A tryptophan in a surface loop, just past the end of a helix, is the landmark of this site on an N-acetylmuramoyl-L-alanine amidase from Nocardiopsaceae. The binder was a nanobody (VHH) of 125 residues. All structures and binding outcomes here were computed, and none was tested by experiment.

Target sequence: MVNIVSRADWGARKPRNRTTTTWSSRTEFVVHYSEGPTTQTPRQIQDFHMDGNGWSDIGYNFLVAADGTVYEGRGWLVIGAHASNHNTAGIGVCFIGRDGDATAAVRDSIREMYEEALRLGENELDKLGHRDVNSTDCPGDDLYAWVREGMPASGSGGAA

Starting nanobody: QVQLVESGGGVVQPGRSLRLSCAASGSISSLNVMGWYRQAPGKQRELVASIILEDDEINYADSVKGRFTISRDNSKNTMYLQMNSLKPEDTAVYYCYANDGGPEGPIFGSGGIYWGQGTQVTVSS

Backbone model:
């Protein structure tokens, strides 16, 4: 079971709107980075998306801090704003950091969220980085290489 | 580069209506959000309404829900704000807004933020 810091516990603002989907629609697990400092908070990202982009809420479904802490974003079944044309199908999970900042703890937490999605849902989920579905460098080369390896357990190395 | 030009501001009595327009030009195919912000004297700029251009999801500030309507005409690259039942507290400079940023980055990732020059709306008796 993954321990998820609730919206109330990190001081989230209420979303302006929510549109839900179903587990039968979720077919993708999309890994992101924030491309900001590891000290960036979920609330700062939420303010950025809501006030800067004019979005309904923080765009990601979940976020993972550098120490591996998992934060509730929009949650499992609210349609995100994280990957154009993939927000209904994709569960978006964002590492708070830049390329090269992800730790073993981050990778373990992302993998645990993927496994939790499989336990809760109805479908196999494609393991994707944001760059697989949109034109972007996200989630950075380091984390993306790990995603392409199939998100292996901590201590596993990718083949050269 | 994106250029945004607002029009339609003015002085009106409470309860009346105004329609703001924002004409967009330049590199507009990459935009993902357009909207309206406003700034009253001594206050911070605040979101009034926005459209997510991919799916036409519309958001309103609570203070304007039911009174204001945002819309767009893609054939003219123009966005509108219909402001009905205007109140003195709606007095502000209204800015057209656009961005082409994604979810990542310190300020909308690598994309740009674009503002119009603003149009004054004054609601007084």
């Amino acid at each position: 079971m993954v321990n998820i810091v609730s919206r109330a516990d990190w001081g989230a603002r209420k979303p302006r709107n929510r549109t839900t989907t179903t587990w039968s629609s979720r077919t993708e697990f999309v890994v992101h980075y924030s491309e900001g400092p590891t000290t960036q908070t979920p609330r700062q990202i939420q303010d950025f998306h809501m006030d800067g982009n004019g979005w309904s809420d923080i765009g990601y479904n979940f976020l993972v801090a550098a120490d591996g802490t998992v934060y509730e974003g929009r949650g499992w079944l609210v349609i995100g704003a994280h990957a154009s044309n993939h927000n209904t199908a994709g569960i978006g999970v964002c590492f708070i950091g830049r390329d090269g900042d992800a730790t073993a703890a981050v990778r373990d937490s992302i993998r645990e969220m993927y496994e939790e999605a499989l336990r809760l849902g109805e479908n196999e989920l494609d393991k994707l980085g944001h760059r697989d579905v949109n034109s972007t460098d996200c989630p950075g080369d380091d984390l993306y290489a790990w995603v392409r390896e199939g998100m292996p357990a901590s201590g596993s190395g990718g083949a050269a | 580069q994106v250029q945004l030009v607002e029009s339609g501001g003015g002085v009106v009595q409470p309860g009346r209506s105004l329609r703001l327009s924002c004409a967009a030009s330049g590199s507009i195919s990459s935009l993902n959000v357009m909207g309206w912000y406003r700034q009253a004297p001594g206050k911070q700029r605040e979101l009034v309404a926005s459209i997510i251009l991919e799916d036409d999801e519309i958001n309103y500030a609570d203070s304007v829900k039911g009174r204001f309507t945002i819309s767009r005409d893609n054939s003219k690259n123009t966005m509108y704000l219909q402001m009905n039942s205007l109140k003195p507290e709606d007095t502000a400079v209204y800015y057209c807004y656009a961005n082409d940023g994604g979810p990542e980055g310190p300020i909308f990732g690598s994309g740009g933020i674009y503002w119009g020059q603003g149009t004054q709306v004054t609601v007084s008796s």

Numbering runs sequentially along each chain, without an antibody scheme. The nanobody began with V33, I52 and P103 against that tryptophan, the target's W55. Each round mutated the running best, initially the starting design, and was compared with it.

## Round 1: E104→R + I107→F

In the binder's CDR3, E104 lay against target S34 and C138 and hydrogen-bonded to T136, while I107 rested on target F48. Predicted binding was reduced, and the variant could not be placed with confidence. Reversing the charge at 104 may have spoiled a polar fit, though the bulkier ring at 107 could also have contributed.

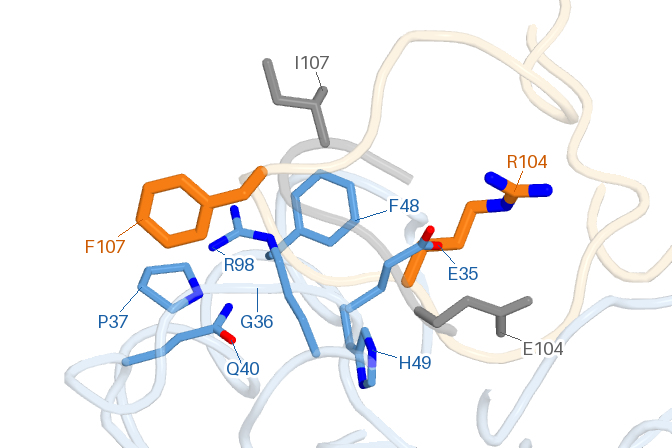
E104→R + I107→F near target E35, F48 and H49, with old side chains gray, new ones orange and target residues blue. Throughout, dashed lines are the polar contacts of just the one model drawn; the text counts only contacts that most of the models share.

## Round 2: N59→R + Y97→Q

Binder N59, in CDR2, touched target R16 and hydrogen-bonded to N17, S56 and the G54 backbone. Binder Y97, in CDR3, bonded to the target's G52 backbone. The pair reduced predicted binding and left no reliable pose. An arginine beside target R16 would plausibly be repelled, but its effect was not separated from the glutamine's.

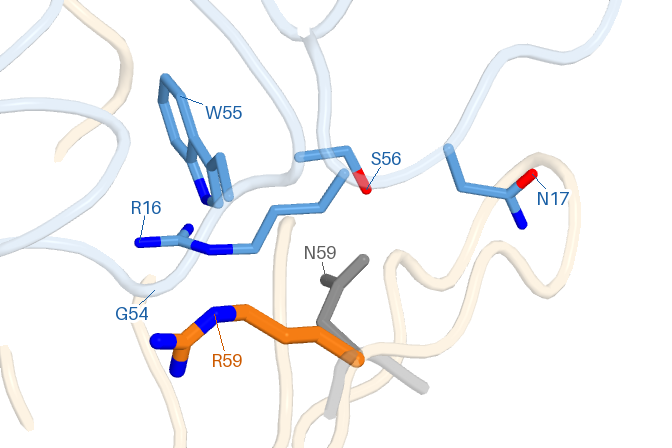
N59→R with target R16, N17, G54 and S56.

## Round 3: P103→W

Binder P103, in CDR3, nestled among target W55, Y60, H82 and H130, with a backbone hydrogen bond to H49. With tryptophan there, predicted binding was reduced and the pose became uncertain. This mutation stood alone, so position 103 was responsible. The aromatic pocket probably suits a compact ring that also restrains the loop.

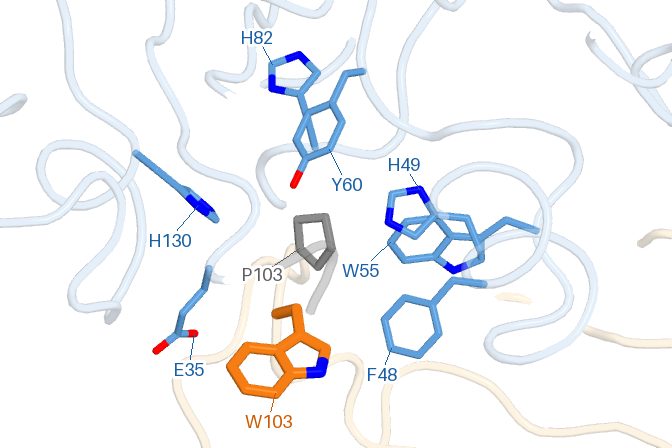
P103→W laid onto the earlier design's pose, with target H49, W55, Y60, H82 and H130.

## Round 4: E57→H

The binder's E57, in CDR2, made a hydrogen bond to target S56. Histidine reduced predicted binding, and no trustworthy complex emerged. A flexible carboxylate is a good partner for a hydroxyl, and the shorter, stiffer imidazole presumably could not reproduce that geometry.

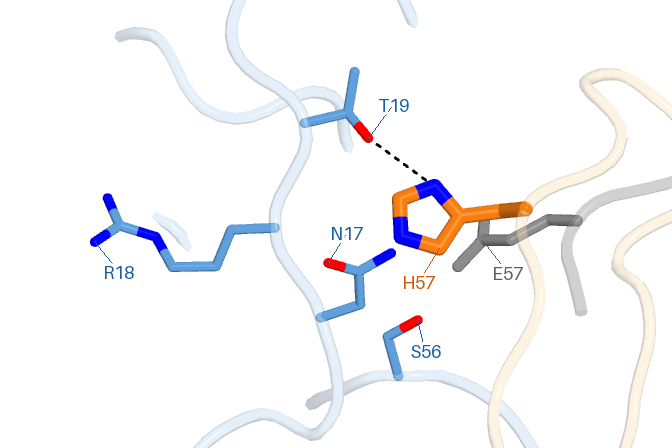
E57→H with target N17, R18, T19 and S56.

## Round 5: D55→G

Binder D55, in CDR2, had no lasting contact with the target. Predicted binding improved, making this variant the running best. The glycine made no steady contact either, so contacts do not explain the gain. It may have eased the loop's turn or relieved crowding of negative charge between binder E54, D56 and E57.

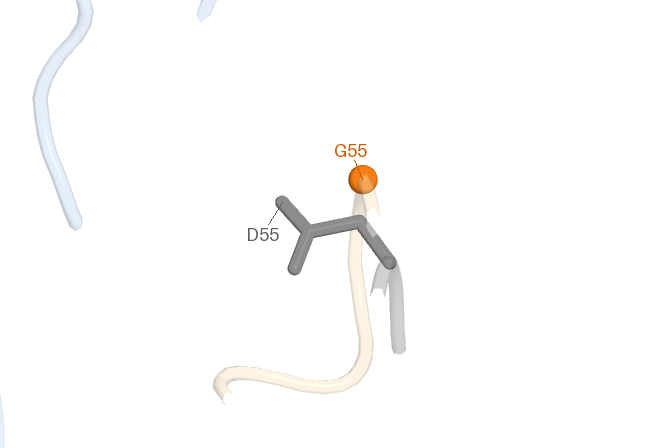
D55→G, with no target residue close enough to be drawn.

## Round 6: I52→N + E104→G

Binder I52, in CDR2, leaned on target W55. Binder E104 now lay along target Y33, S34, E35 and C138, still bonded to T136. Predicted binding was greatly reduced, with no dependable pose. Asparagine offers the tryptophan less nonpolar surface and glycine removes a side chain altogether, so either loss could have been decisive.

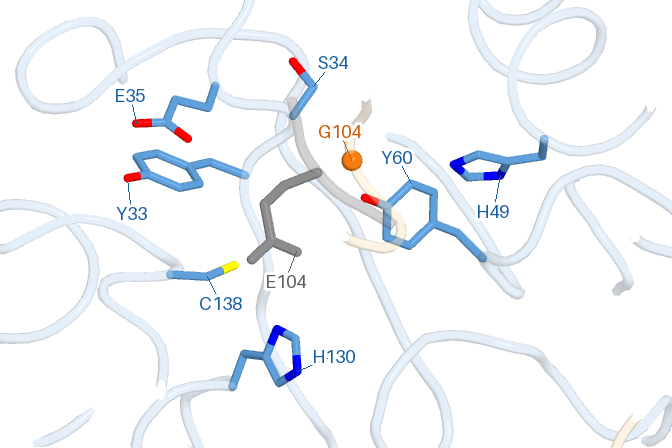
E104→G with target Y33, S34, E35, H130 and C138.

## Round 7: Y97→M + G105→L

Binder Y97 bonded to the target's G52 backbone and touched N53, while binder G105, in CDR3, paired backbone to backbone with target S34. Together the mutations greatly improved predicted binding, and both were carried forward.

M97 only grazed target N53 and G54. L105 kept the S34 bond and added contact with target G36. Elsewhere, binder N32 gained a hydrogen bond to target W55, and binder E57 bonded to the side chain and backbone of target T19. Leucine may have added packing and steadied CDR3, or removing the tyrosine may have let the nanobody settle differently.

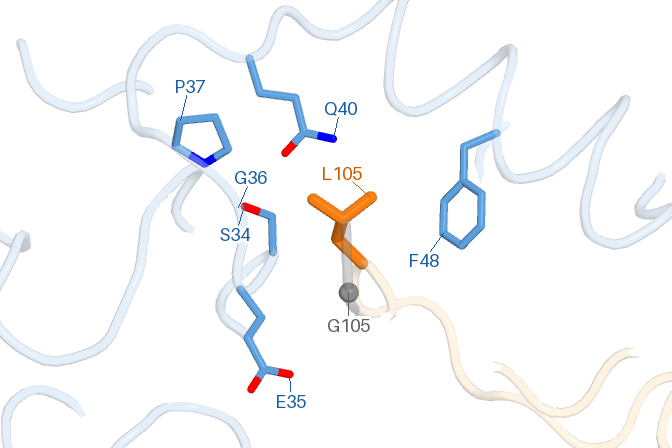
G105→L with target S34, E35, G36 and P37.

## Round 8: I58→M + I107→P

Binder I58, in CDR2, reached target N17 through a backbone hydrogen bond, and binder I107 now touched target E35. Predicted binding was essentially unchanged, so neither mutation was kept. M58 preserved the backbone bond, while P107 had no consistent contact. Unless opposing effects cancelled, the isoleucine's contact with E35 was worth little.

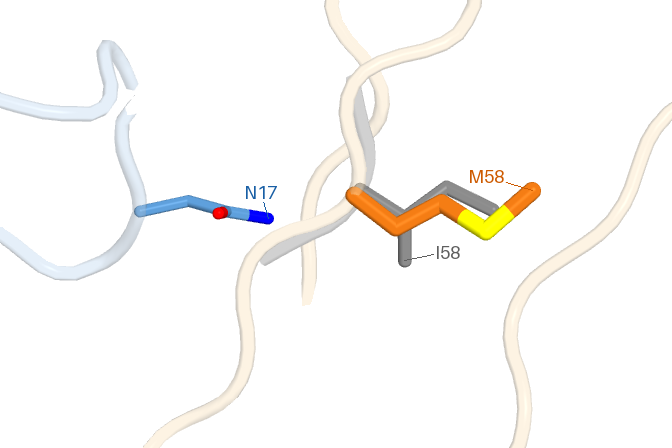
I58→M with target N17.

## Round 9: N99→R + P103→Y

Binder N99, in CDR3, lay against target N53 and bonded to its side chain and backbone. Binder P103 still occupied the aromatic pocket. The result was a large reduction in predicted binding.

R99 stayed on N53 but lost the backbone bond. Y103 touched target W55 and the A81 to S84 stretch, giving up Y60, H130 and the H49 bond. Binder E104 lost target Y33 and H130, and binder N32 lost its bond to W55. New contacts from binder S50 to target G54 and binder F108 to target P37 did not compensate. The tyrosine probably did not fit the pocket and displaced its neighbors, although the arginine may share the blame.

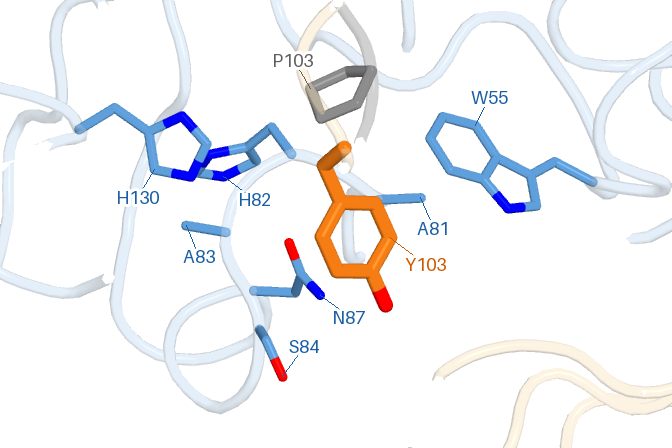
P103→Y with target W55, A81, H82, S84 and H130.

## Round 10: I58→V + N59→S

Binder I58 held its backbone bond to target N17, and binder N59 contacted target R16 and S56, hydrogen-bonding to the serine. Predicted binding was sharply reduced. V58 retained the N17 bond, but S59 touched only R16, and binder E57 lost its bond to the target's T19 backbone. Serine was likely too short to reach S56, though a contribution from valine cannot be excluded.

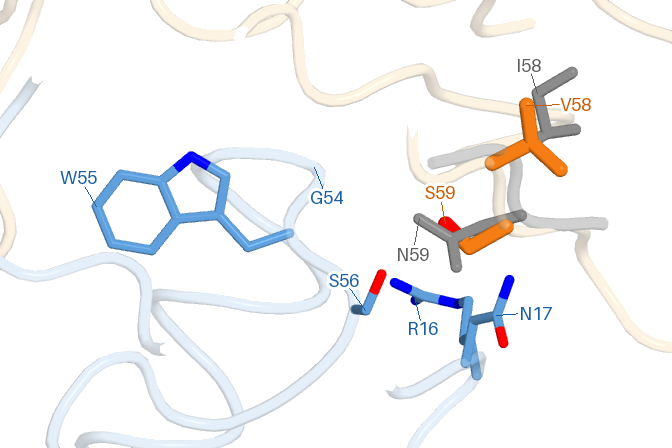
I58→V + N59→S with target R16, N17 and S56.

## Round 11: S50→E + I58→N

Binder S50, in CDR2, bonded to the backbone of target G54, and binder I58 to target N17. This combination greatly reduced predicted binding, and the model found no convincing pose. A long acidic side chain probably fits poorly where a small hydroxyl meets the target's backbone, but the polar replacement at 58 may also have mattered.

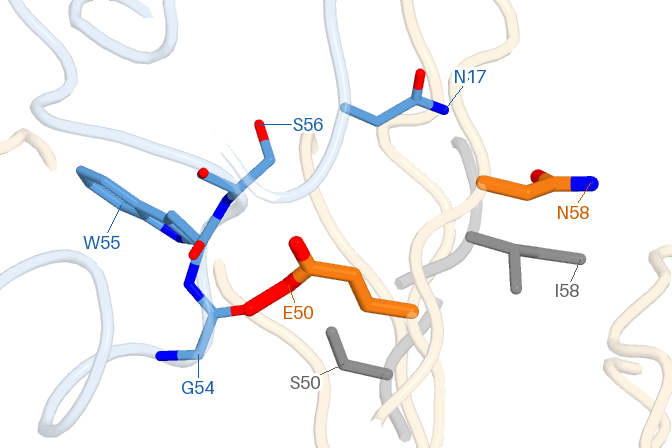
S50→E + I58→N with target N17, G54, W55 and S56.

## Round 12: E54→Y + P103→N

Binder E54, in CDR2, hydrogen-bonded to target N87 and the N85 backbone, while binder P103 sat among target W55, Y60, H82 and H130. Again predicted binding was much reduced, and placement was unreliable. Asparagine lacks proline's rigidity and nonpolar ring, and tyrosine is a poor stand-in for a carboxylate, so both mutations were plausible causes.

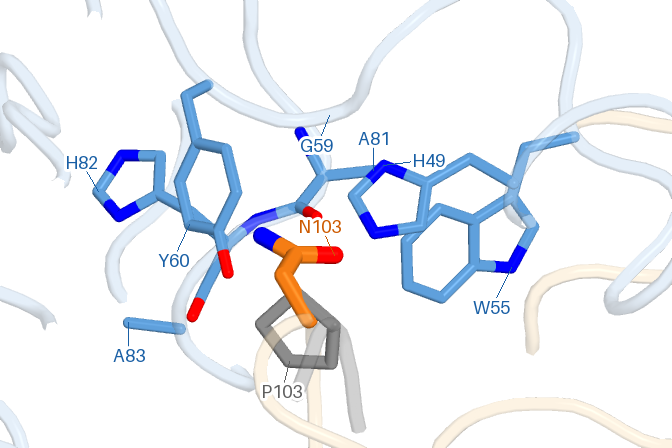
P103→N with target H49, W55, Y60 and H82.

## Round 13: I58→L + N99→L

Binder I58 contributed its backbone bond to target N17, and binder N99 was hydrogen-bonded to target N53. Predicted binding improved, and the double mutant became the running best. L58 kept the N17 bond. L99 gave up the hydrogen bonds but stayed against N53 and reached target W55. Extra nonpolar cover for the tryptophan is the likelier explanation, although neither leucine was tested alone.

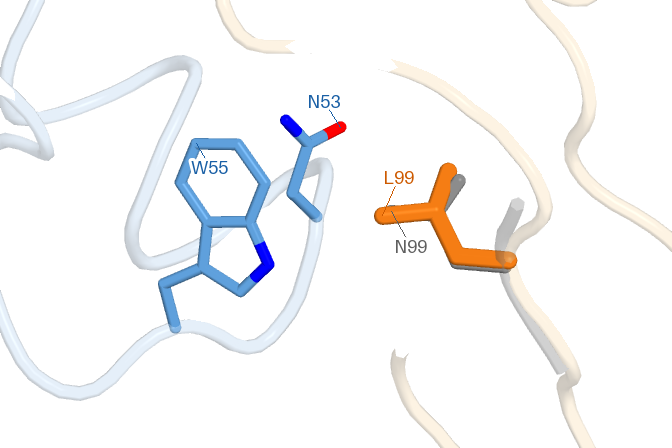
N99→L with target N53 and W55.

## Round 14: S50→D + I107→D

Binder S50 bonded to the target's G54 backbone, and binder I107 lay against target E35. With the aspartates, predicted binding was heavily reduced and no pose was credible. D107 may have been repelled by E35. D50, like the earlier glutamate, would have pressed a charge against the target's backbone, possibly without a donor to satisfy it.

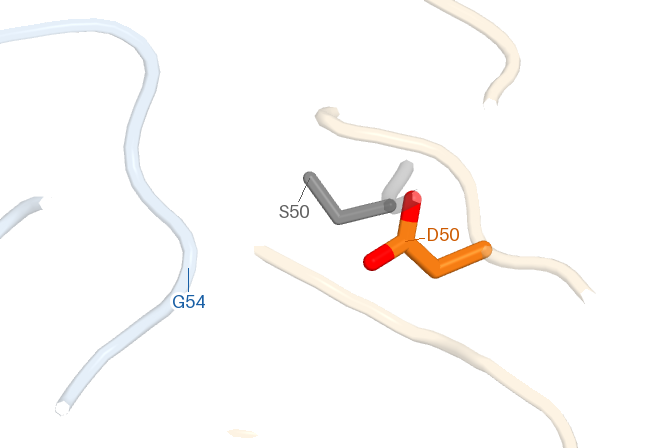
S50→D with target G54.

## Round 15: E57→L + L99→E

Binder E57 now touched target N17 and bonded to T19 and S56, while binder L99 covered target N53 and W55. A large reduction in predicted binding followed, leaving the complex poorly defined. The exchange put a nonpolar group among hydroxyls and a charge against the tryptophan, and either mismatch might have been enough.

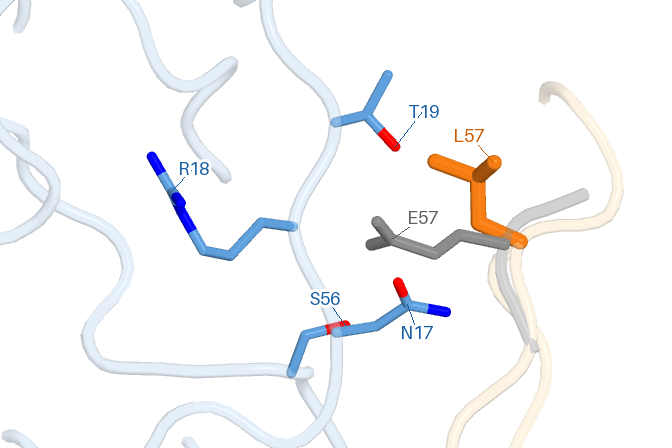
E57→L laid onto the earlier design's pose, with target N17, T19 and S56.

## Round 16: E57→F + L105→G

Binder E57 was bonded to target T19 and S56, and binder L105 paired with the target's S34 backbone and touched G36. Predicted binding was strongly reduced, without a secure pose. Phenylalanine cannot replace the carboxylate's hydrogen bonds, consistent with the other substitutions at 57. Glycine would also have removed the G36 contact, though earlier designs had docked with it.

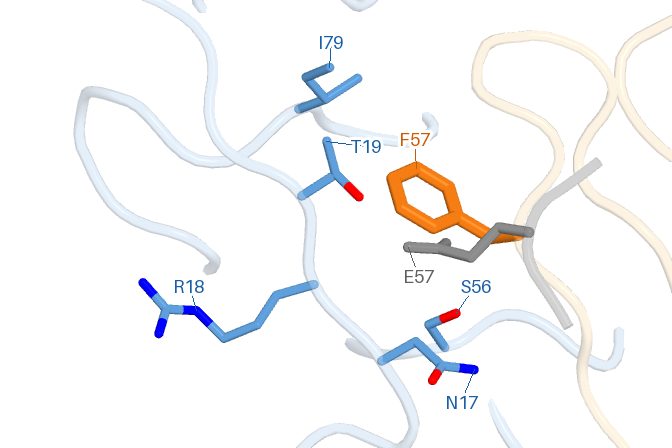
E57→F with target N17, R18, T19 and S56.

## What the target wants

The best design came from round 13 and carried D55→G + I58→L + Y97→M + N99→L + G105→L. Its predicted binding was greatly improved over the start, and its modelled interface was confident.

Final nanobody: QVQLVESGGGVVQPGRSLRLSCAASGSISSLNVMGWYRQAPGKQRELVASIILEGDELNYADSVKGRFTISRDNSKNTMYLQMNSLKPEDTAVYYCMALDGGPELPIFGSGGIYWGQGTQVTVSS

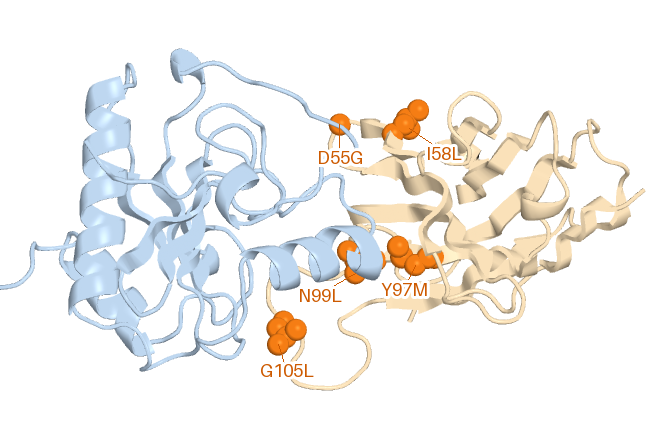
The whole final complex, with the target pale blue, the binder pale orange and side chains that differ from the start as orange spheres.

The predictions favor nonpolar cover for target W55 from binder V33, I52 and L99, with proline at 103 in the adjoining aromatic pocket. Around that core they favor well-matched polar side chains on the binder: E57 for target T19 and S56, N59 for S56, a small S50 for the G54 backbone, E54 for N85 and N87, and E104 for H130 and T136. Binder positions 58 and 105 bond through their backbones to target N17 and S34, and the best design had leucine at both, along with glycine at 55 and methionine at 97.

The clearest things to avoid, each backed by a single mutation, are a bulky ring at binder 103 and loss of the glutamate at 57. On the weaker evidence of paired mutations, the predictions also disfavor acids at binder 50 or 107, charge at 99, and replacing I52, E54, N59 or E104.